A binder at this site has to satisfy an exposed strand edge, whose backbone needs hydrogen-bond partners, while covering nonpolar side chains that lie among charged ones. The target is a putative acyl-CoA thioester hydrolase from Thermaceae, or possibly one domain of it. All structures and binding effects here are computed estimates that await testing by experiment.

Target sequence: METETRTLELVFPEHANPGGNAFGGFVLGLMDKVGSYAAIRRARKRCVTVRVGEVIFEVPIKVGDLLEVVAKVVRVGRTSITVEVEVYRENLKEAKVLATRGNLTYVAIDAEGRPTPVDPAD

Starting minibinder, 71 residues: SPLISLAEATDVFERVHRHPEDFEPGQVYRFRIGDKEYEVTITQSTKRHPELARYLADRFREALEAEEAAQ

Predicted starting complex, target first:
Amino acid sequence: METETRTLELVFPEHANPGGNAFGGFVLGLMDKVGSYAAIRRARKRCVTVRVGEVIFEVPIKVGDLLEVVAKVVRVGRTSITVEVEVYRENLKEAKVLATRGNLTYVAIDAEGRPTPVDPAD
Amino acid sequence: SPLISLAEATDVFERVHRHPEDFEPGQVYRFRIGDKEYEVTITQSTKRHPELARYLADRFREALEAEEAAQ
């Protein structure tokens, strides 16, 4: 069963500076959102972001770009889930390329917001 | 949200382009292209820039036509 979550996201003018370059924070926000979906689906519980690891912005992202955001669970601890997230960019002029990648760590939480064990695999 | 067909996803995003007022922020569409499943969410930005949403519809239509030609 999939521990992978994949979304398509358009870059709109409000996500970018006047020169049309997407804010790094917007891209990171997408990575966190999609990463959290993968974490929640694996944990079967609410999750909160506890760590943003190294994020590498390799290629500029512009208004009008179509982003494919792929989040994959790569490690499961007792209460934590680590997700690798890749952002691919394409547009009318350029072929799809990996634009940004990084990893994020989430912790499963109970109704009181306390860390709780992640459900076992299967 | 239930999985819709690529044809249905194409129709949805063509309608987003033409009639953005018919859509609410937060609506999620899930569909498959080839062996991969995708999720797309309607946002306020989607509704404000329907010409950019046309790009999605065009790409989905191209994928749909390619799948039909391979049949």
């Amino acid at each position: 069963m999939e521990t992978e979550t994949r979304t398509l996201e358009l870059v709109f003018p409000e996500h970018a500076n006047p020169g049309g370059n997407a804010f790094g924070g917007f891209v990171l926000g997408l990575m966190d959102k999609v990463g959290s979906y993968a974490a929640i689906r694996r944990a079967r519980k609410r999750c909160v972001t506890v760590r943003v690891g190294e994020v590498i912005f390799e290629v500029p992202i512009k208004v009008g770009d179509l982003l494919e955001v792929v989040a994959k669970v790569v490690r499961v601890g007792r209460t934590s889930i680590t997700v690798e997230v890749e952002v691919y960019r394409e547009n009318l002029k350029e072929a799809k390329v990996l634009a940004t990648r990084g990893n994020l760590t989430y912790v499963a939480i109970d109704a009181e917001g306390r860390p709780t064990p992640v459900d076992p695999a299967d | 949200s239930p999985l819709i067909s690529l044809a249905e996803a194409t129709d949805v995003f063509e309608r987003v382009h033409r009639h953005p007022e018919d859509f609410e922020p937060g609506q999620v569409y899930r569909f498959r292209i080839g062996d991969k499943e995708y999720e797309v969410t309607i946002t306020q930005s989607t509704k404000r820039h329907p010409e950019l949403a046309r790009y999605l519809a065009d790409r989905f239509r191209e994928a749909l036509e390619a799948e039909e030609a391979a049949q």

The binder's second strand pairs with the target backbone at R6 and L8. Its second helix and the following loop meet target F12, P13 and E14, while its third helix lies across target L8, L10, L66, E90 and L92. Each step mutates the parent sequence, meaning the best binder so far.

Step 1, V40->T in the second strand, is predicted to strengthen binding greatly. Valine rests against target L8, whereas the similarly sized threonine hydrogen-bonds to that residue's backbone. The gain probably comes from satisfying a polar group on the strand edge without adding bulk. T40 joins the parent sequence.

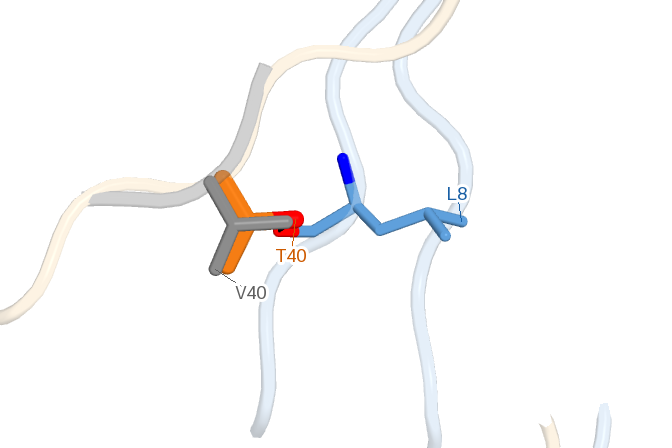
V40->T beside target L8, with the old side chain in gray, the new one in orange and the target in blue. The close-ups each come from a single predicted structure, whose polar contacts are dashed; the discussion ignores those that don't recur across predictions.

Step 2 combines K36->D and E39->Q in the same strand, and predicted binding is reduced. D36 forms a salt bridge with target R6, and binder Y38 gains a hydrogen bond to target E68. Q39 keeps the backbone pairing and touches target T7, but loses the salt bridge to target R41. These contacts do not clearly explain the decline, and neither mutation is kept.

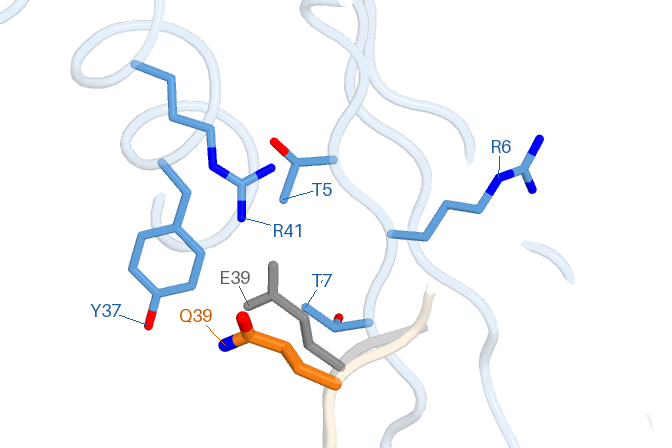
E39->Q with target T5, R6, T7, Y37 and R41.

With F31->H, Y38->F, R48->A and L56->I in step 3, the modelled interface deteriorates sharply. The variant cannot be placed reliably and is dropped. In the parent sequence, F31 and Y38 cover target L8, L56 covers target L10 and L66, and R48 pairs with target E14. Disturbing several of these contacts may be too much, though no single mutation can be blamed.

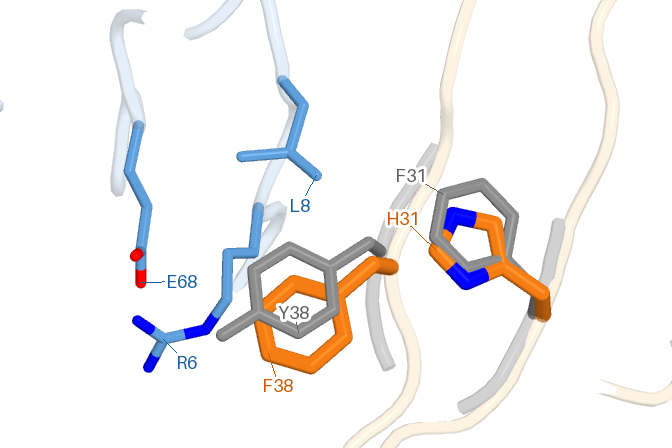
Y38->F and F31->H, overlaid on the parent's pose, with target R6, L8 and E68.

Step 4 brings E39->Q, S45->V, T46->V and H49->L, a set strongly disfavored by the calculation. No dependable binding geometry emerges. The new side chains cannot reproduce the salt bridge from E39 to target R41 or the hydrogen bond from H49 to target E14, and they reshape the surface facing target F12. Any of this could contribute, and the parent sequence stands.

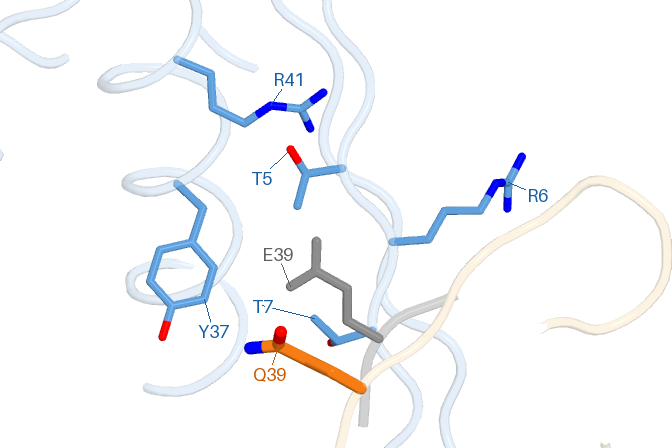
E39->Q near target T5, R6, T7, Y37 and R41.

In step 5, R48->N and L52->A leave predicted binding about the same. The second helix loses its salt bridge to target E14, while the small alanine in the third helix still reaches target F12. Neither that salt bridge nor the full leucine appears essential, but the pair is not carried forward.

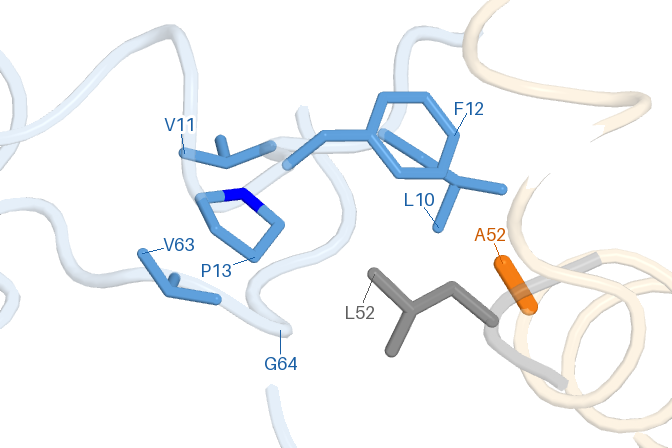
L52->A with target L10, V11, F12, P13, V63 and G64.

Step 6, H49->F in the loop between those helices, is predicted to weaken binding. Phenylalanine still lies against target F12 and P13 but cannot hydrogen-bond to target E14. Histidine stays, and it likely suits this boundary because it offers both a flat ring and polar nitrogens.

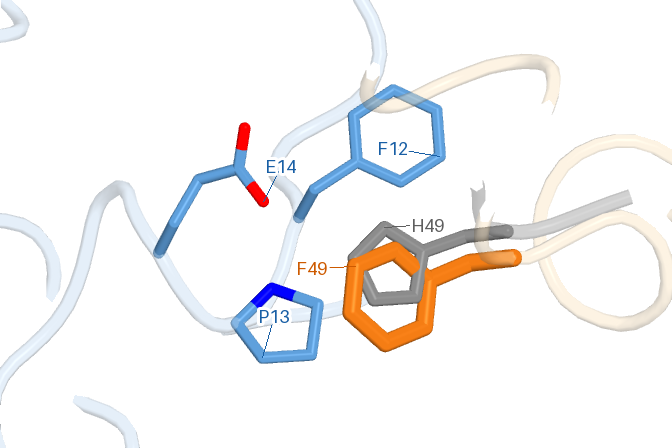
H49->F beside target F12, P13 and E14.

Step 7 pairs E39->Y with L52->Y, and the modelled interface improves. Y39 preserves the strand pairing but gives up the salt bridge to target R41. Where L52 meets only target F12, the larger Y52 also spreads over P13, V63 and G64. That wider coverage is a plausible cause, although this step alone cannot separate the mutations. Both enter the parent sequence.

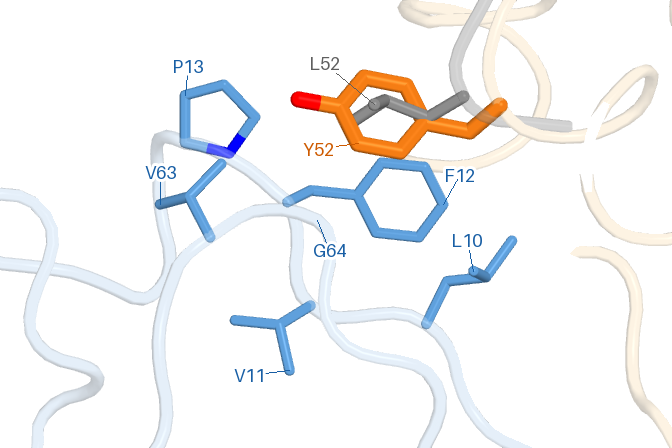
L52->Y with target L10, V11, F12, P13, V63 and G64.

After Y55->E and F60->G in step 8, the design is less likely to bind, by the model. Both sit in the third helix. Y55 lies against target L66 and L92, whereas glutamate only grazes G64 and L92, and glycine abandons the contact F60 makes with target L8. Lost nonpolar coverage and a helix loosened by glycine may both contribute. The pair is discarded.

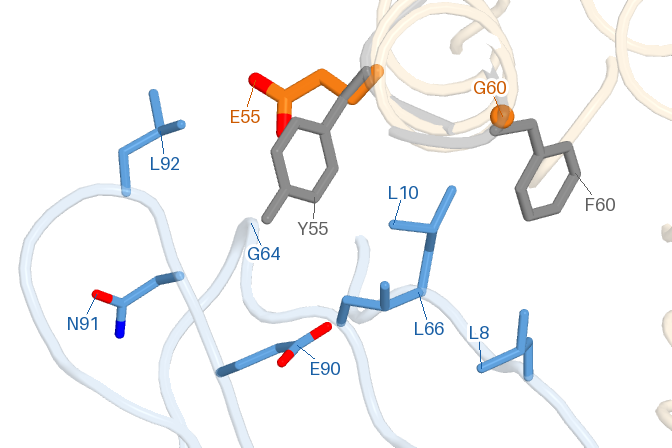
Y55->E and F60->G with target L8, L10, G64, L66, E90, N91 and L92.

Step 9 makes the reversion Y39->E, and predicted binding is essentially unchanged. The salt bridge to target R41 returns, and the backbone pairing persists. Since either residue serves at position 39, the gain in step 7 can be attributed to Y52. The parent sequence retains Y39.

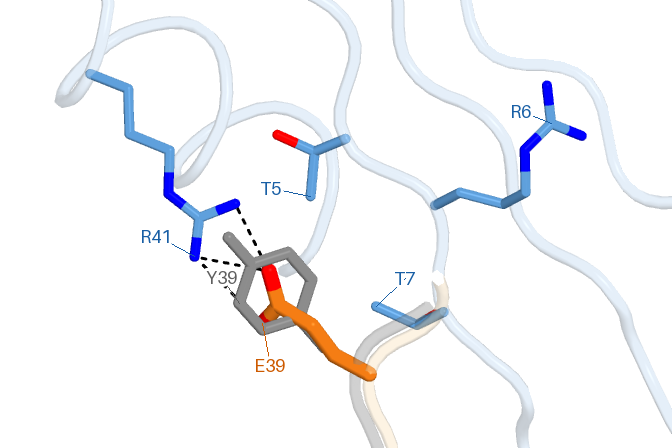
Y39->E beside target T5, R6, T7 and R41.

Step 10, Y39->E together with Y55->K, is neither favored nor disfavored by the calculation. E39 again pairs with target R41. K55 meets target G64 in place of L66 and L92, while binder R59 picks up contact with target L66, perhaps compensating. A ring at position 55 thus seems dispensable, though the parent sequence stays as it is.

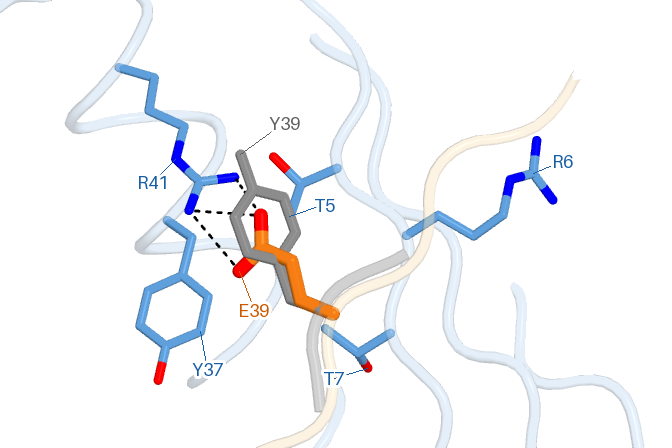
Y39->E with target T5, R6, T7, Y37 and R41.

In step 11, T46->V in the second helix reduces predicted binding and is not adopted. Threonine only brushes target F12 and valine makes fuller contact, so the contacts do not explain the loss. The hydroxyl may have a role within the binder itself.

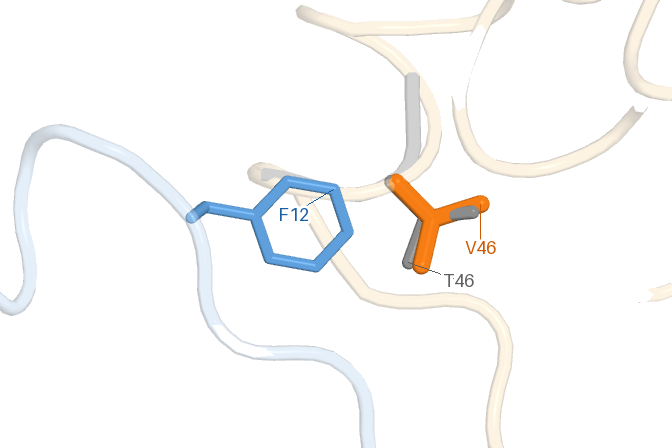
T46->V next to target F12.

Step 12 introduces S45->N in the same helix, with no appreciable change in predicted binding. Serine touches target F12 and hydrogen-bonds to E14, while asparagine touches both and bonds to target H15 instead. This looks like an even exchange of polar partners, and S45 remains.

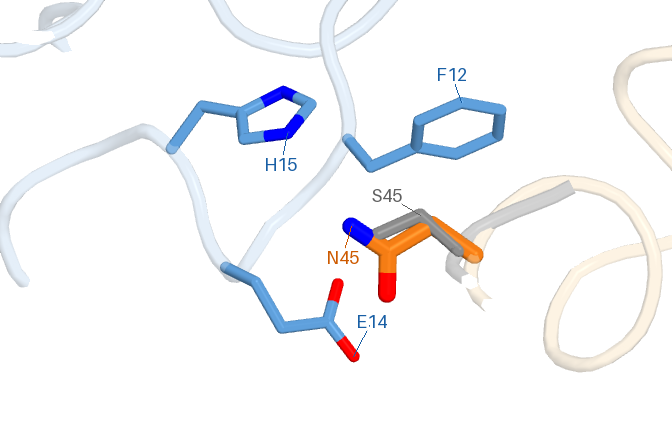
S45->N with target F12, E14 and H15.

With Y39->D in step 13, the modelled interface holds steady. Aspartate keeps the backbone bonds to target R6 and L8 and adds a salt bridge to R41. The similar results for tyrosine, glutamate and aspartate suggest that this position works mainly through its backbone. The mutation is not retained.

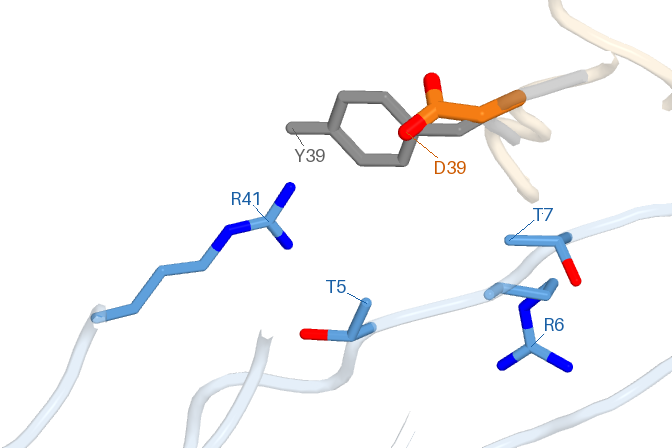
Y39->D beside target T5, R6, T7 and R41.

Step 14 combines F31->L, K36->T, T46->I and L56->K, making the design far less likely to bind, by the model. The variant has no trustworthy placement and is set aside. T36 would remove a positive charge near target R6 and K96, but K56 would put one against the nonpolar L10 and L66. That is a reasonable suspect, although the mutations facing target L8 and F12 could also matter.

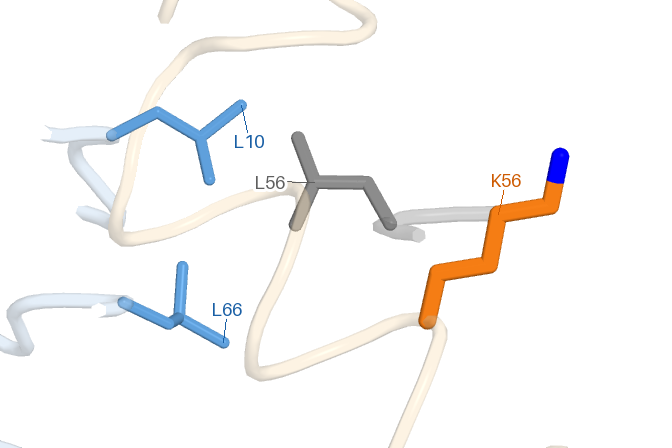
L56->K, overlaid on the parent's pose, with target L10 and L66.

Step 15, E37->D in the second strand, leaves predicted binding much as it was. Either acid makes only glancing contact with target R6, so side-chain length probably matters little here. The binder keeps E37.

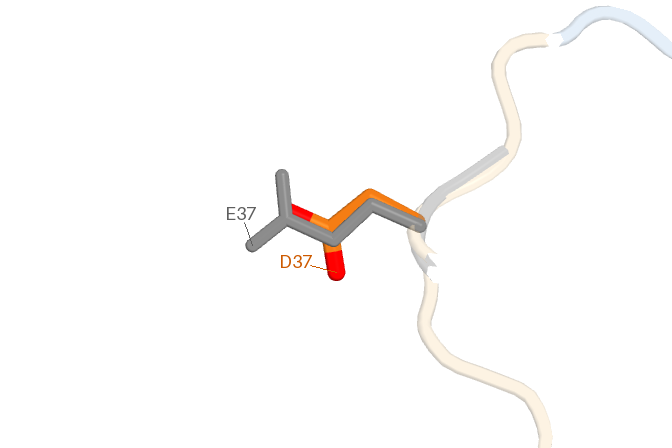
E37->D, with no target residue near enough to be drawn.

In step 16, F31->R in the first strand is predicted to weaken binding severely. Phenylalanine sits against target L8, and with arginine the model finds no convincing arrangement of the complex. A charge here may disrupt that nonpolar contact, the binder's own fold or both. F31 is kept, and its replacement may also have contributed to the losses in steps 3 and 14.

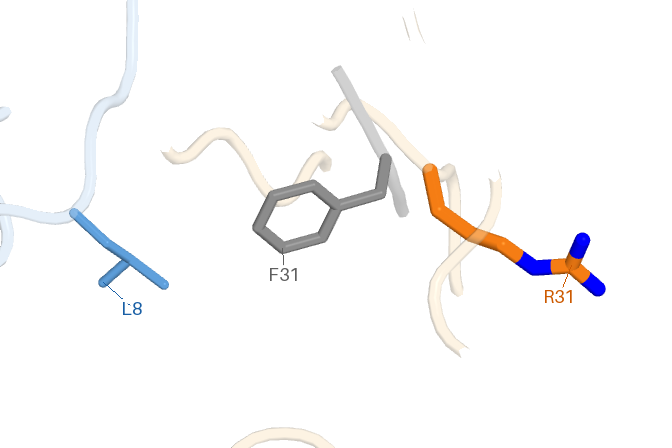
F31->R, overlaid on the parent's pose, with target L8.

Step 17 brings A9->L, Y39->E, T46->M and Y55->K, and predicted binding is improved. M46 settles against target F12, which threonine hardly reaches, and E39 regains the salt bridge to target R41. K55 meets target L10 and G64, while binder R59 takes over target L66 and L92 and binder E62 also touches L92. Position 9, in the first helix, makes no lasting target contact before or after.

All four mutations enter the parent sequence. Because Y39->E and Y55->K are neutral together in step 10, the gain seems to need L9, M46 or both. Flexible methionine may fit against target F12 in a way that branched valine cannot, and leucine may help the binder's fold, but neither is tested alone.

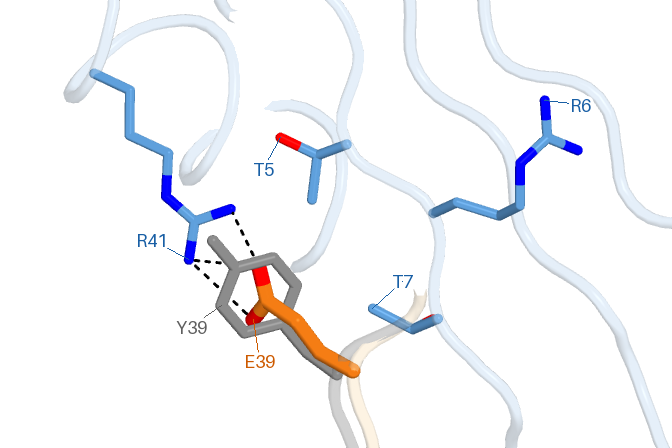
Y39->E among target T5, R6, T7, Y37 and R41.

Step 18, Q44->R in the second helix, makes no real difference to predicted binding. Neither side chain engages the target consistently, which probably explains why the added charge is tolerated. Q44 stays.

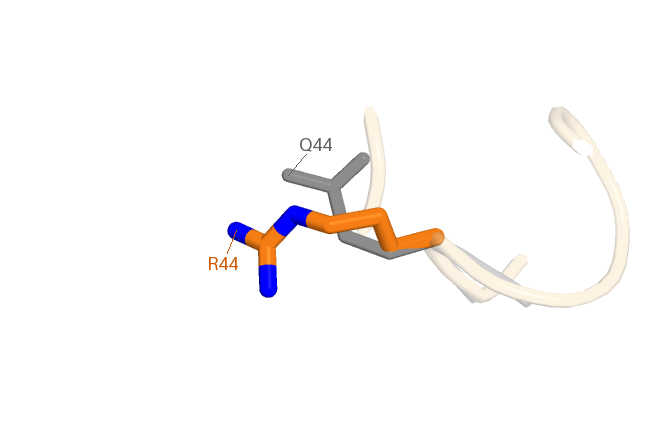
Q44->R, with no target residue close enough to appear.

The best design overall comes from step 17 and differs from the start by A9->L, V40->T, T46->M, L52->Y and Y55->K. The calculation favors it over the start by a wide margin and models its interface with confidence.

Final sequence: SPLISLAELTDVFERVHRHPEDFEPGQVYRFRIGDKEYETTITQSMKRHPEYARKLADRFREALEAEEAAQ

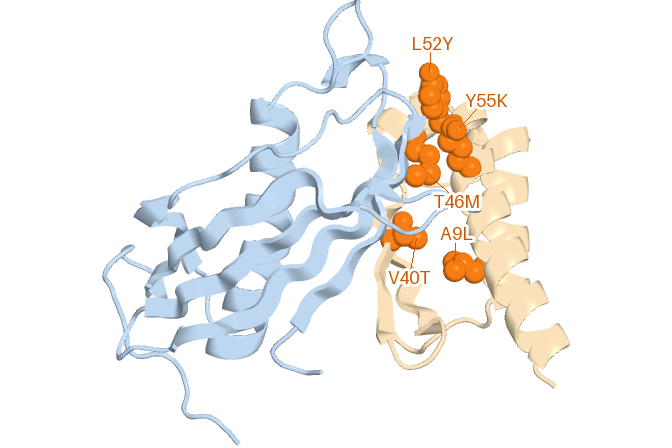
The whole final complex, with the target in pale blue, the binder in pale orange and the side chains that differ from the start as orange spheres.

For this target, the predictions favor a binder strand that pairs with the backbone of R6 and L8 through position 39, with threonine at 40 adding a hydrogen bond to the L8 backbone. They also favor a broad tyrosine at binder position 52, spanning target F12, P13, V63 and G64. In the best design, binder F31, Y38 and F60 surround target L8, and binder L56 covers target L10 and L66, although only F31 among these is tested alone. Near target F12 and E14, the preferred residue at binder position 49 is histidine, a ring that can hydrogen-bond, and methionine at 46 is a plausible but unproven help.

The calculation is tolerant of the substitutions at binder positions 37 and 44, of asparagine at 45 and of lysine at 55, and salt bridges to target R41 and E14 appear optional. It argues against arginine at binder position 31, phenylalanine at 49 and valine at 46. With less certainty, since those mutations come in groups, it also argues against a charge at 56 and against combining an acid at 55 with loss of the ring at 60.